Scientist: The target is a CHC2-type zinc finger domain-containing protein from Actinomycetes: MAAFDPPDPRDIVAAVSPYAELSVLDVGVLRGTCPFCGSTAFRVRPGHGTFCCYGCGEGGDARAFRAAVERHG

The starting antibody Fv is: VH: EVQLVESGGGLVQPGGSLRLSCAASGFTFTRSFMHWVRQSPGKGLEWVARINVLLGNTRYADSVKGRFTISADTSKNTAYLQMNSLRAEDTAIYYCSRQSWSGRPGFDYWGQGTLVTVSS VL: DIQMTQSPILLSASVGDRVTITCRASQDIFYNLAWYQQRTNGSPRLLIYSTSNLQSGVPSRFSGSRSGTDFTLTISSLQPEDEADYYCQQDFSNPFTFGAGTKVEIK

Computed backbone of the complex, before any changes:
Amino acid sequence: MAAFDPPDPRDIVAAVSPYAELSVLDVGVLRGTCPFCGSTAFRVRPGHGTFCCYGCGEGGDARAFRAAVERHG
Amino acid sequence: EVQLVESGGGLVQPGGSLRLSCAASGFTFTRSFMHWVRQSPGKGLEWVARINVLLGNTRYADSVKGRFTISADTSKNTAYLQMNSLRAEDTAIYYCSRQSWSGRPGFDYWGQGTLVTVSS
Amino acid sequence: DIQMTQSPILLSASVGDRVTITCRASQDIFYNLAWYQQRTNGSPRLLIYSTSNLQSGVPSRFSGSRSGTDFTLTISSLQPEDEADYYCQQDFSNPFTFGAGTKVEIK
Repeated sequence: MAAFDPPDPRDIVAAVSPYAELSVLDVGVLRGTCPFCGSTAFRVRPGHGTFCCYGCGEGGDARAFRAAVERHG
Repeated sequence: EVQLVESGGGLVQPGGSLRLSCAASGFTFTRSFMHWVRQSPGKGLEWVARINVLLGNTRYADSVKGRFTISADTSKNTAYLQMNSLRAEDTAIYYCSRQSWSGRPGFDYWGQGTLVTVSS
Repeated sequence: DIQMTQSPILLSASVGDRVTITCRASQDIFYNLAWYQQRTNGSPRLLIYSTSNLQSGVPSRFSGSRSGTDFTLTISSLQPEDEADYYCQQDFSNPFTFGAGTKVEIK
């Protein structure tokens, strides 16, 4: 079984968009307000399929984001 | 058009309780973070608490953890601050403020404030 | 907690003067800093978000900048209506701490 499928950039954006309004910060980097802590150091990288909040340390792929929503909701 | 109106402040004895309300209008309440920030002559502006209105998750300043509870009622477009075990150092003007979901951070709208005085 | 050290505490200047207020963070907060104005008997008003972006409706005489952990609010030509208290705030990590404030007075 293949151990790696590269993330579809739209998958992380689709996972995050119901909980944050994303805008372009730089090439390949979106910014928003962290839904979990309110920090403005929240980043989404569609090409990597990841998010990261430098304010609270939540981060990972779309699966990790959905898990974080359940923990913080 | 955005309006935030605080109410519920007053005089209360140490150890007492008080509930503040922040009635919101002119925006989508569930697409916002609501904050309480207080202001006193000795400490200036101090962030107190936050709620993500959609998710319901909350954060508190250490000075109020375990004593204050922020909540929101989406059917009334109103955020609340339940303040228990009040102390003299909680005396302040309490503002509610909005942090929008947009990519423009900052607390962009503030209410007029409501005064809480904790005195024996 | 991230401490925000603001200076000066009091600034007295004339209409037309260039006014500079500084704010130092106790650790790196990158660009996650906002500036607020509060006039006597008023509520805080957002002036600048993310270090240097003007909030809608704020006059262009206001600007913000950063050098490392040092942040600056500048009023290029002070007007009578700018007499107020000014606060910085970091929005990088909880608790979202404010500076102690700078009172700007017109001579």

How does it sit?

Colleague: Mainly over the target loop from T33 to A41, with the heavy chain also reaching Y19 and the light chain Y54. Numbering is sequential along each chain; H: and L: mark heavy and light positions, and target residues have no prefix. All structures and binding effects here are computed, not measured in a laboratory.

Scientist: Would you expect F to M at position L:30 to destabilise the complex?

Colleague: No, it is likely stabilised. In CDR-L1, phenylalanine makes no lasting contact, whereas methionine lies against Y54. Its flexible, nonpolar chain probably fits that ring better. This becomes the working design.

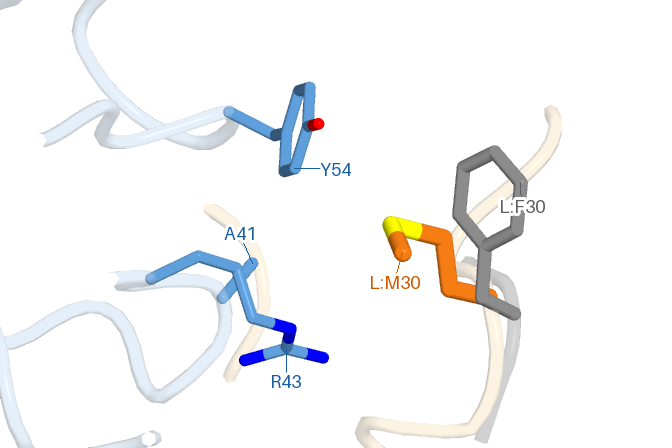
F to M at L:30 near target A41, R43 and Y54, with the old side chain gray, the new orange and target residues blue. Only one of the repeated predictions is pictured each time, with dashes for its possible hydrogen bonds; only those that persist from model to model count as bonds in the text.

Scientist: Are R to I at position H:59 and F to Y at position L:96 together likely to hurt?

Colleague: Yes, badly, by prediction. In CDR-H2, H:59 trades a hydrogen bond to the F36 backbone for contact with C37. In CDR-L3, tyrosine bonds to the C37 and G38 backbone but loses phenylalanine's contact with S39, while H:R50 loses its bond to C37. The existing network may be disrupted, though neither replacement can be singled out.

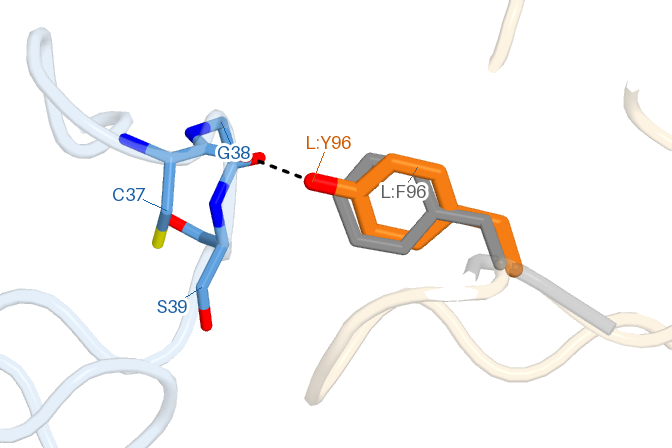
F to Y at L:96 beside target C37, G38 and S39.

Scientist: Is L to V at position H:54 neutral for binding?

Colleague: No, it is predicted to be detrimental. This CDR-H2 leucine rests on Y19, which the shorter valine only grazes. Nonpolar reach seems to matter.

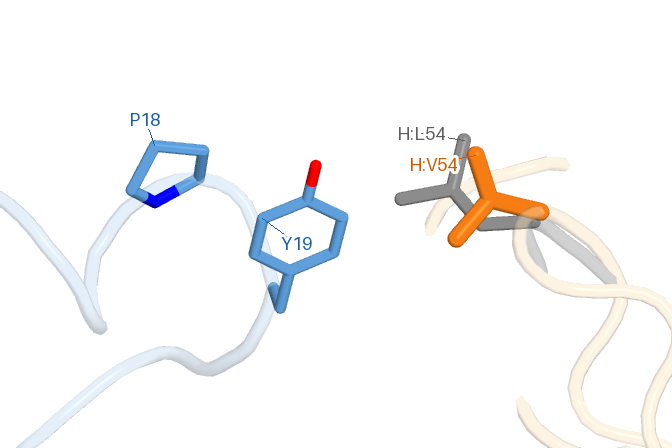
L to V at H:54 beside target P18 and Y19.

Scientist: Would N to Y at position L:32, with F to I at position L:92, be preferred over the working design?

Colleague: No, neither is predicted to bind better. In CDR-L1, tyrosine still touches T40 and A41 but exchanges a hydrogen bond to T40 for one to R43. In CDR-L3, isoleucine preserves the contacts with A41 and Y54 and the backbone bond to S39. These may be even trades; the working design stays.

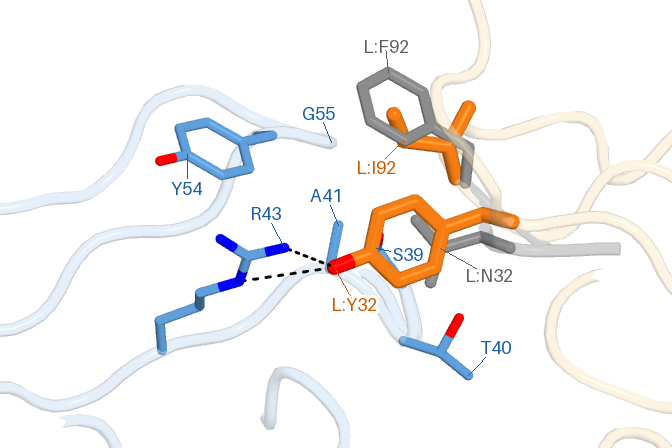
N to Y at L:32 and F to I at L:92 near target S39, T40, A41, R43 and Y54.

Scientist: Is N to L at position L:32, alone, deleterious?

Colleague: No, it is modelled as neutral and not kept. Leucine covers T40 and A41 without asparagine's hydrogen bond to T40, suggesting that bond is dispensable.

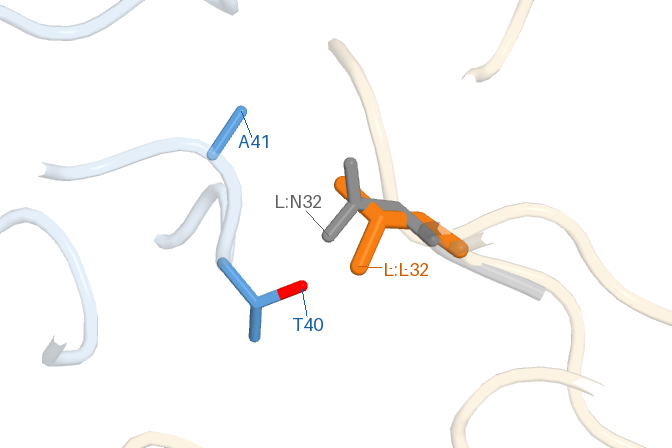
N to L at L:32 beside target T40 and A41.

Scientist: Suppose we have N to E at position L:94. Does binding become poorer?

Colleague: No, it is expected to improve. This CDR-L3 position goes from hydrogen bonding with the C37 backbone to simply resting against C37. Elsewhere, H:W101 gains a backbone-to-backbone bond with T33, and CDR-H2 gains and loses bonds. The local contact doesn't explain the benefit. Glutamate joins the working design.

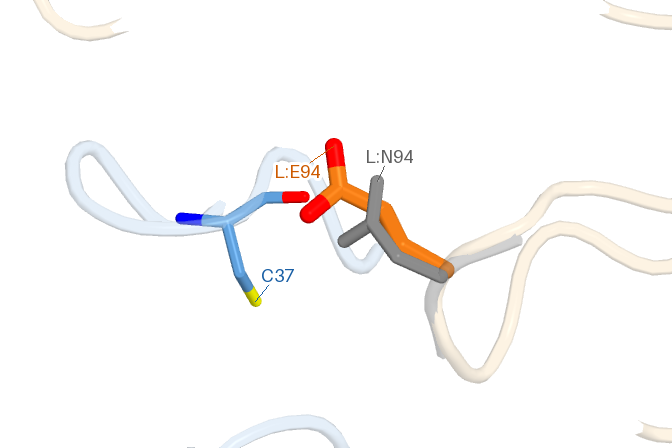
N to E at L:94 beside target C37.

Scientist: Would R to Y at position H:104 destabilise the complex?

Colleague: No, stability likely stays the same. The CDR-H3 arginine sits near the similarly charged R31, and tyrosine lies against that residue instead. Any repulsion is perhaps already softened by water, so arginine stays.

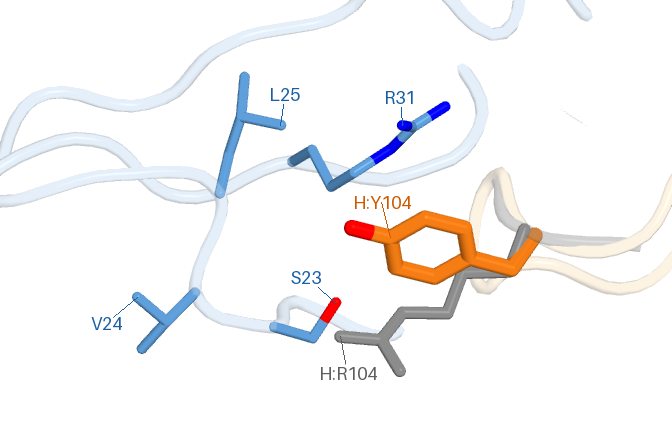
R to Y at H:104 near target S23, V24, L25 and R31.

Scientist: Is N to D at position L:32 likely to hurt the interaction?

Colleague: Yes, it likely does. Aspartate keeps the contact and hydrogen bond with T40, and adds a bond to the A41 backbone. Since uncharged replacements appear tolerated here, the cost may be a negative charge partly shielded from water.

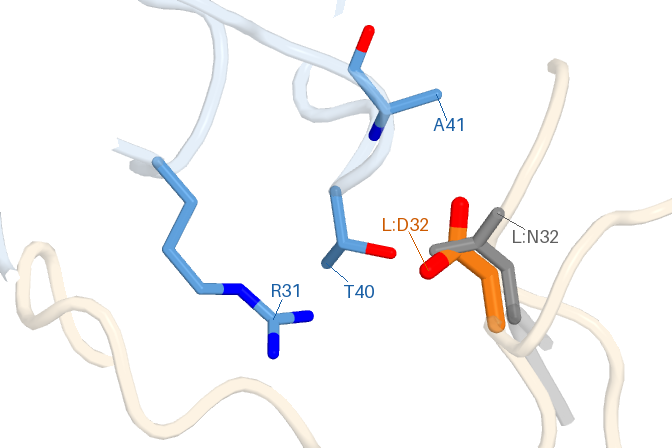
N to D at L:32 near target R31, T40 and A41.

Scientist: Is G to L at position H:103 a neutral change?

Colleague: No, it is computed to be detrimental. Leucine reaches S23, but glycine's backbone bond to T33 disappears, as do bonds to T33 from H:S100 and H:W101. Glycine probably permits a CDR-H3 shape that leucine cannot easily adopt.

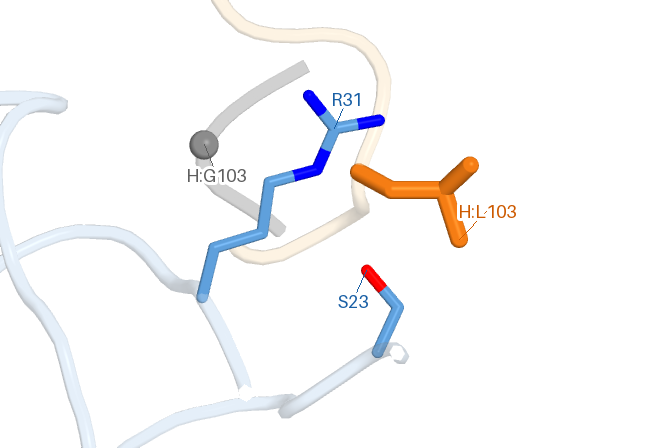
G to L at H:103 near target S23 and R31, with the old binder laid onto the new pose.

Scientist: Would D to R at position L:91 be preferred for engaging the target?

Colleague: No, the working design is predicted to bind better. This CDR-L3 aspartate holds T40 through both backbone and side chain. Arginine retains the backbone bonds and reaches the G38 backbone, but loses the side-chain bond and packing with T40. A short acceptor seems better suited to that threonine's hydroxyl.

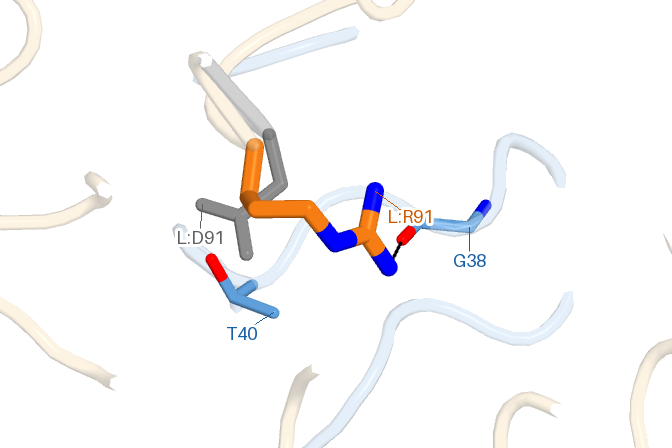
D to R at L:91 beside target G38 and T40.

Scientist: Are P to A at position H:105 and F to L at position H:107 jointly deleterious?

Colleague: No, they are predicted to be advantageous. Neither original CDR-H3 residue touches the target steadily in the working design. Alanine just brushes T40, and leucine stays out of contact. The loop may settle better, but contacts explain little and the credit cannot be divided. Both are carried forward.

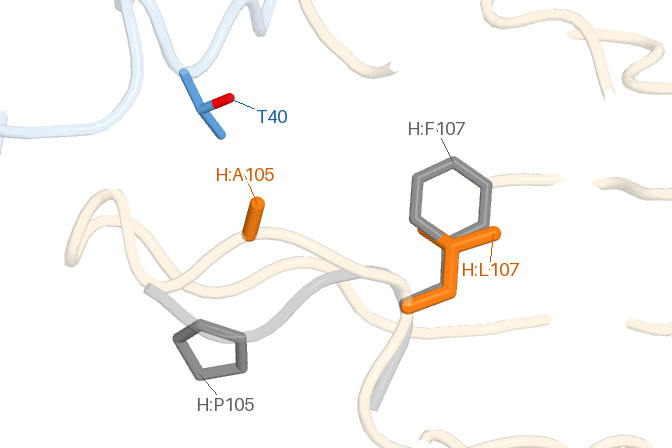
P to A at H:105 and F to L at H:107, with target T40.

Scientist: Suppose we have L to Y at position H:55. Is this a poorer binder?

Colleague: Yes, a far poorer one in the prediction. The CDR-H2 leucine touches Y19 and P35. Tyrosine keeps Y19 and reaches F36, V69, H72 and G73, bonding to the backbone of V69 and G73. However, it leaves P35, and H:L54 loses Y19. The bigger ring probably displaces a good fit.

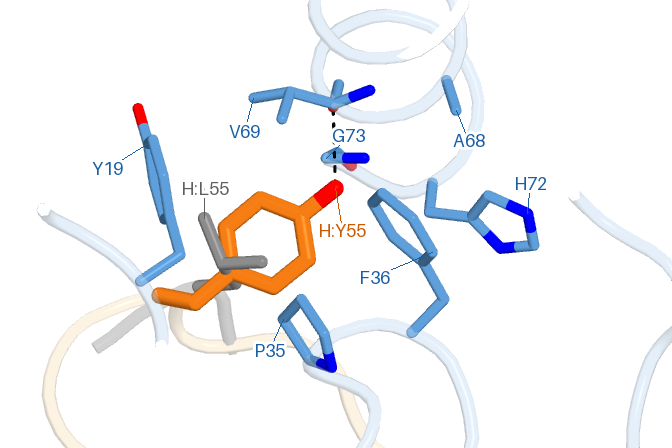
L to Y at H:55 among target Y19, P35, F36, V69, H72 and G73.

Scientist: Would you expect Q to Y at position H:99 to destabilise the complex?

Colleague: Yes, it is likely destabilised. In CDR-H3, glutamine hydrogen bonds to the G38 backbone, while tyrosine lies against T33 and T40. That packing apparently cannot compensate for leaving the backbone without its partner.

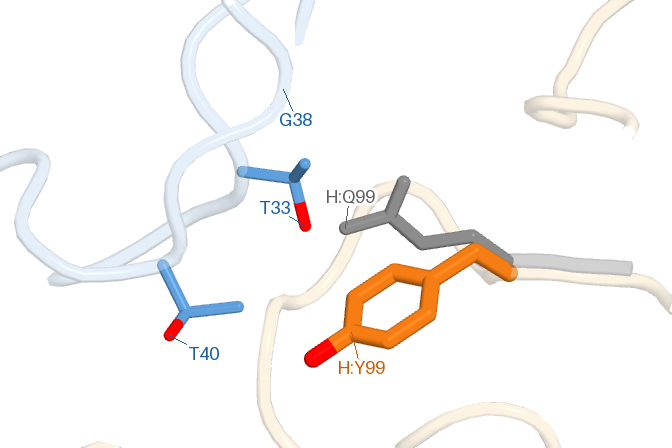
Q to Y at H:99 near target T33, G38 and T40.

Scientist: Is F to P at position H:33 likely to hurt?

Colleague: Yes, the predicted loss is large. This CDR-H1 ring covers T33, P35 and G38, and proline holds none of them. H:W101 and H:G103 also lose their backbone bonds to T33, so the ring may support the neighbouring loop too.

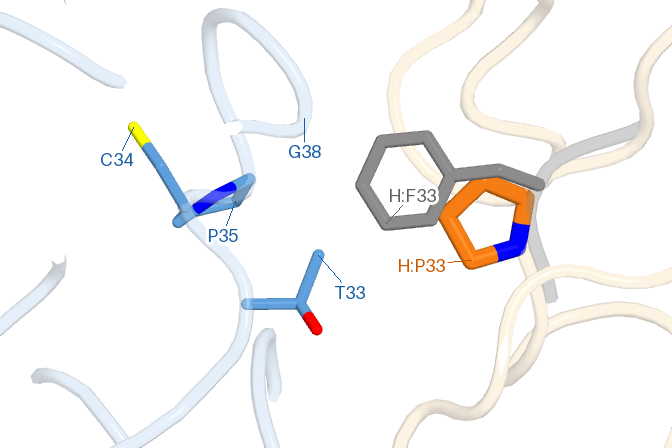
F to P at H:33 near target T33, C34, P35 and G38.

Scientist: Is L to I at position H:54, with S to D at position H:102, neutral?

Colleague: No, the pair is predicted to be detrimental. Isoleucine loses leucine's contact with Y19, echoing valine. In CDR-H3, aspartate touches E21 as serine does, but brings two negative charges together. Either could be responsible.

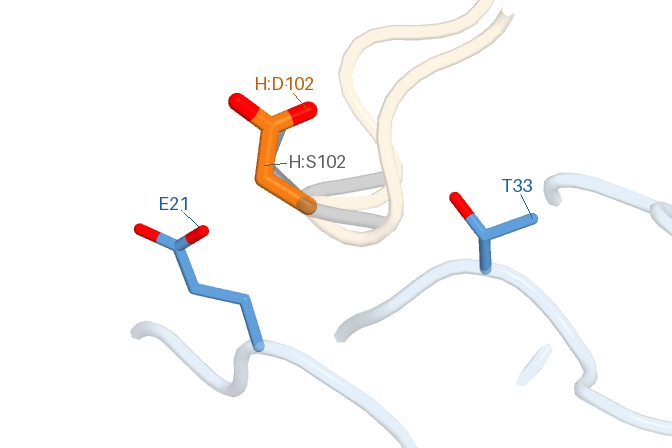
S to D at H:102 near target E21 and T33.

Scientist: Which design comes out best overall?

Colleague: The one carrying L:M30, L:E94, H:A105 and H:L107. It is predicted to bind far better than the start, with a confidently modelled interface: VH: EVQLVESGGGLVQPGGSLRLSCAASGFTFTRSFMHWVRQSPGKGLEWVARINVLLGNTRYADSVKGRFTISADTSKNTAYLQMNSLRAEDTAIYYCSRQSWSGRAGLDYWGQGTLVTVSS VL: DIQMTQSPILLSASVGDRVTITCRASQDIMYNLAWYQQRTNGSPRLLIYSTSNLQSGVPSRFSGSRSGTDFTLTISSLQPEDEADYYCQQDFSEPFTFGAGTKVEIK

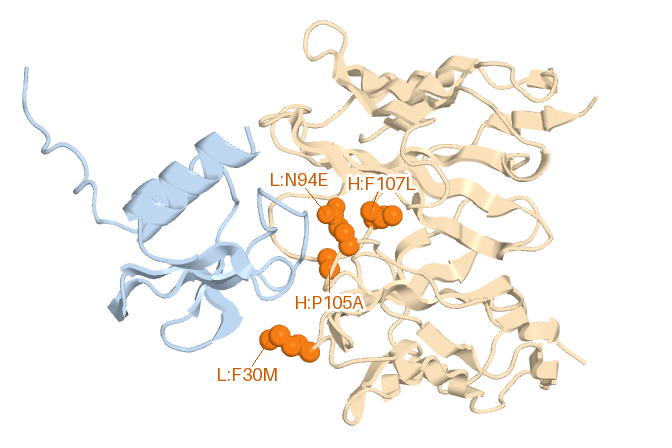
The final complex, with the target pale blue, the binder pale orange and side chains differing from the start as orange spheres.

Scientist: What does this target want from a binder?

Colleague: The predictions favor a close fit around its T33 to A41 loop: an aromatic ring at H:33, glutamine at H:99 for the G38 backbone, aspartate at L:91 for T40, and glycine at H:103 so CDR-H3 can bond to T33. They favor leucines at H:54 and H:55 against Y19, and methionine at L:30 against Y54. Glutamate at L:94 and the smaller pair at H:105 and H:107 are also preferred, for less clear reasons.

There is some freedom at H:104 and for uncharged residues at L:32. The models argue against aspartate at L:32, extra bulk at H:55 or H:99, and the paired replacements at H:59 and L:96 or at H:54 and H:102. Added contacts tend not to pay in these predictions when they displace the central ones.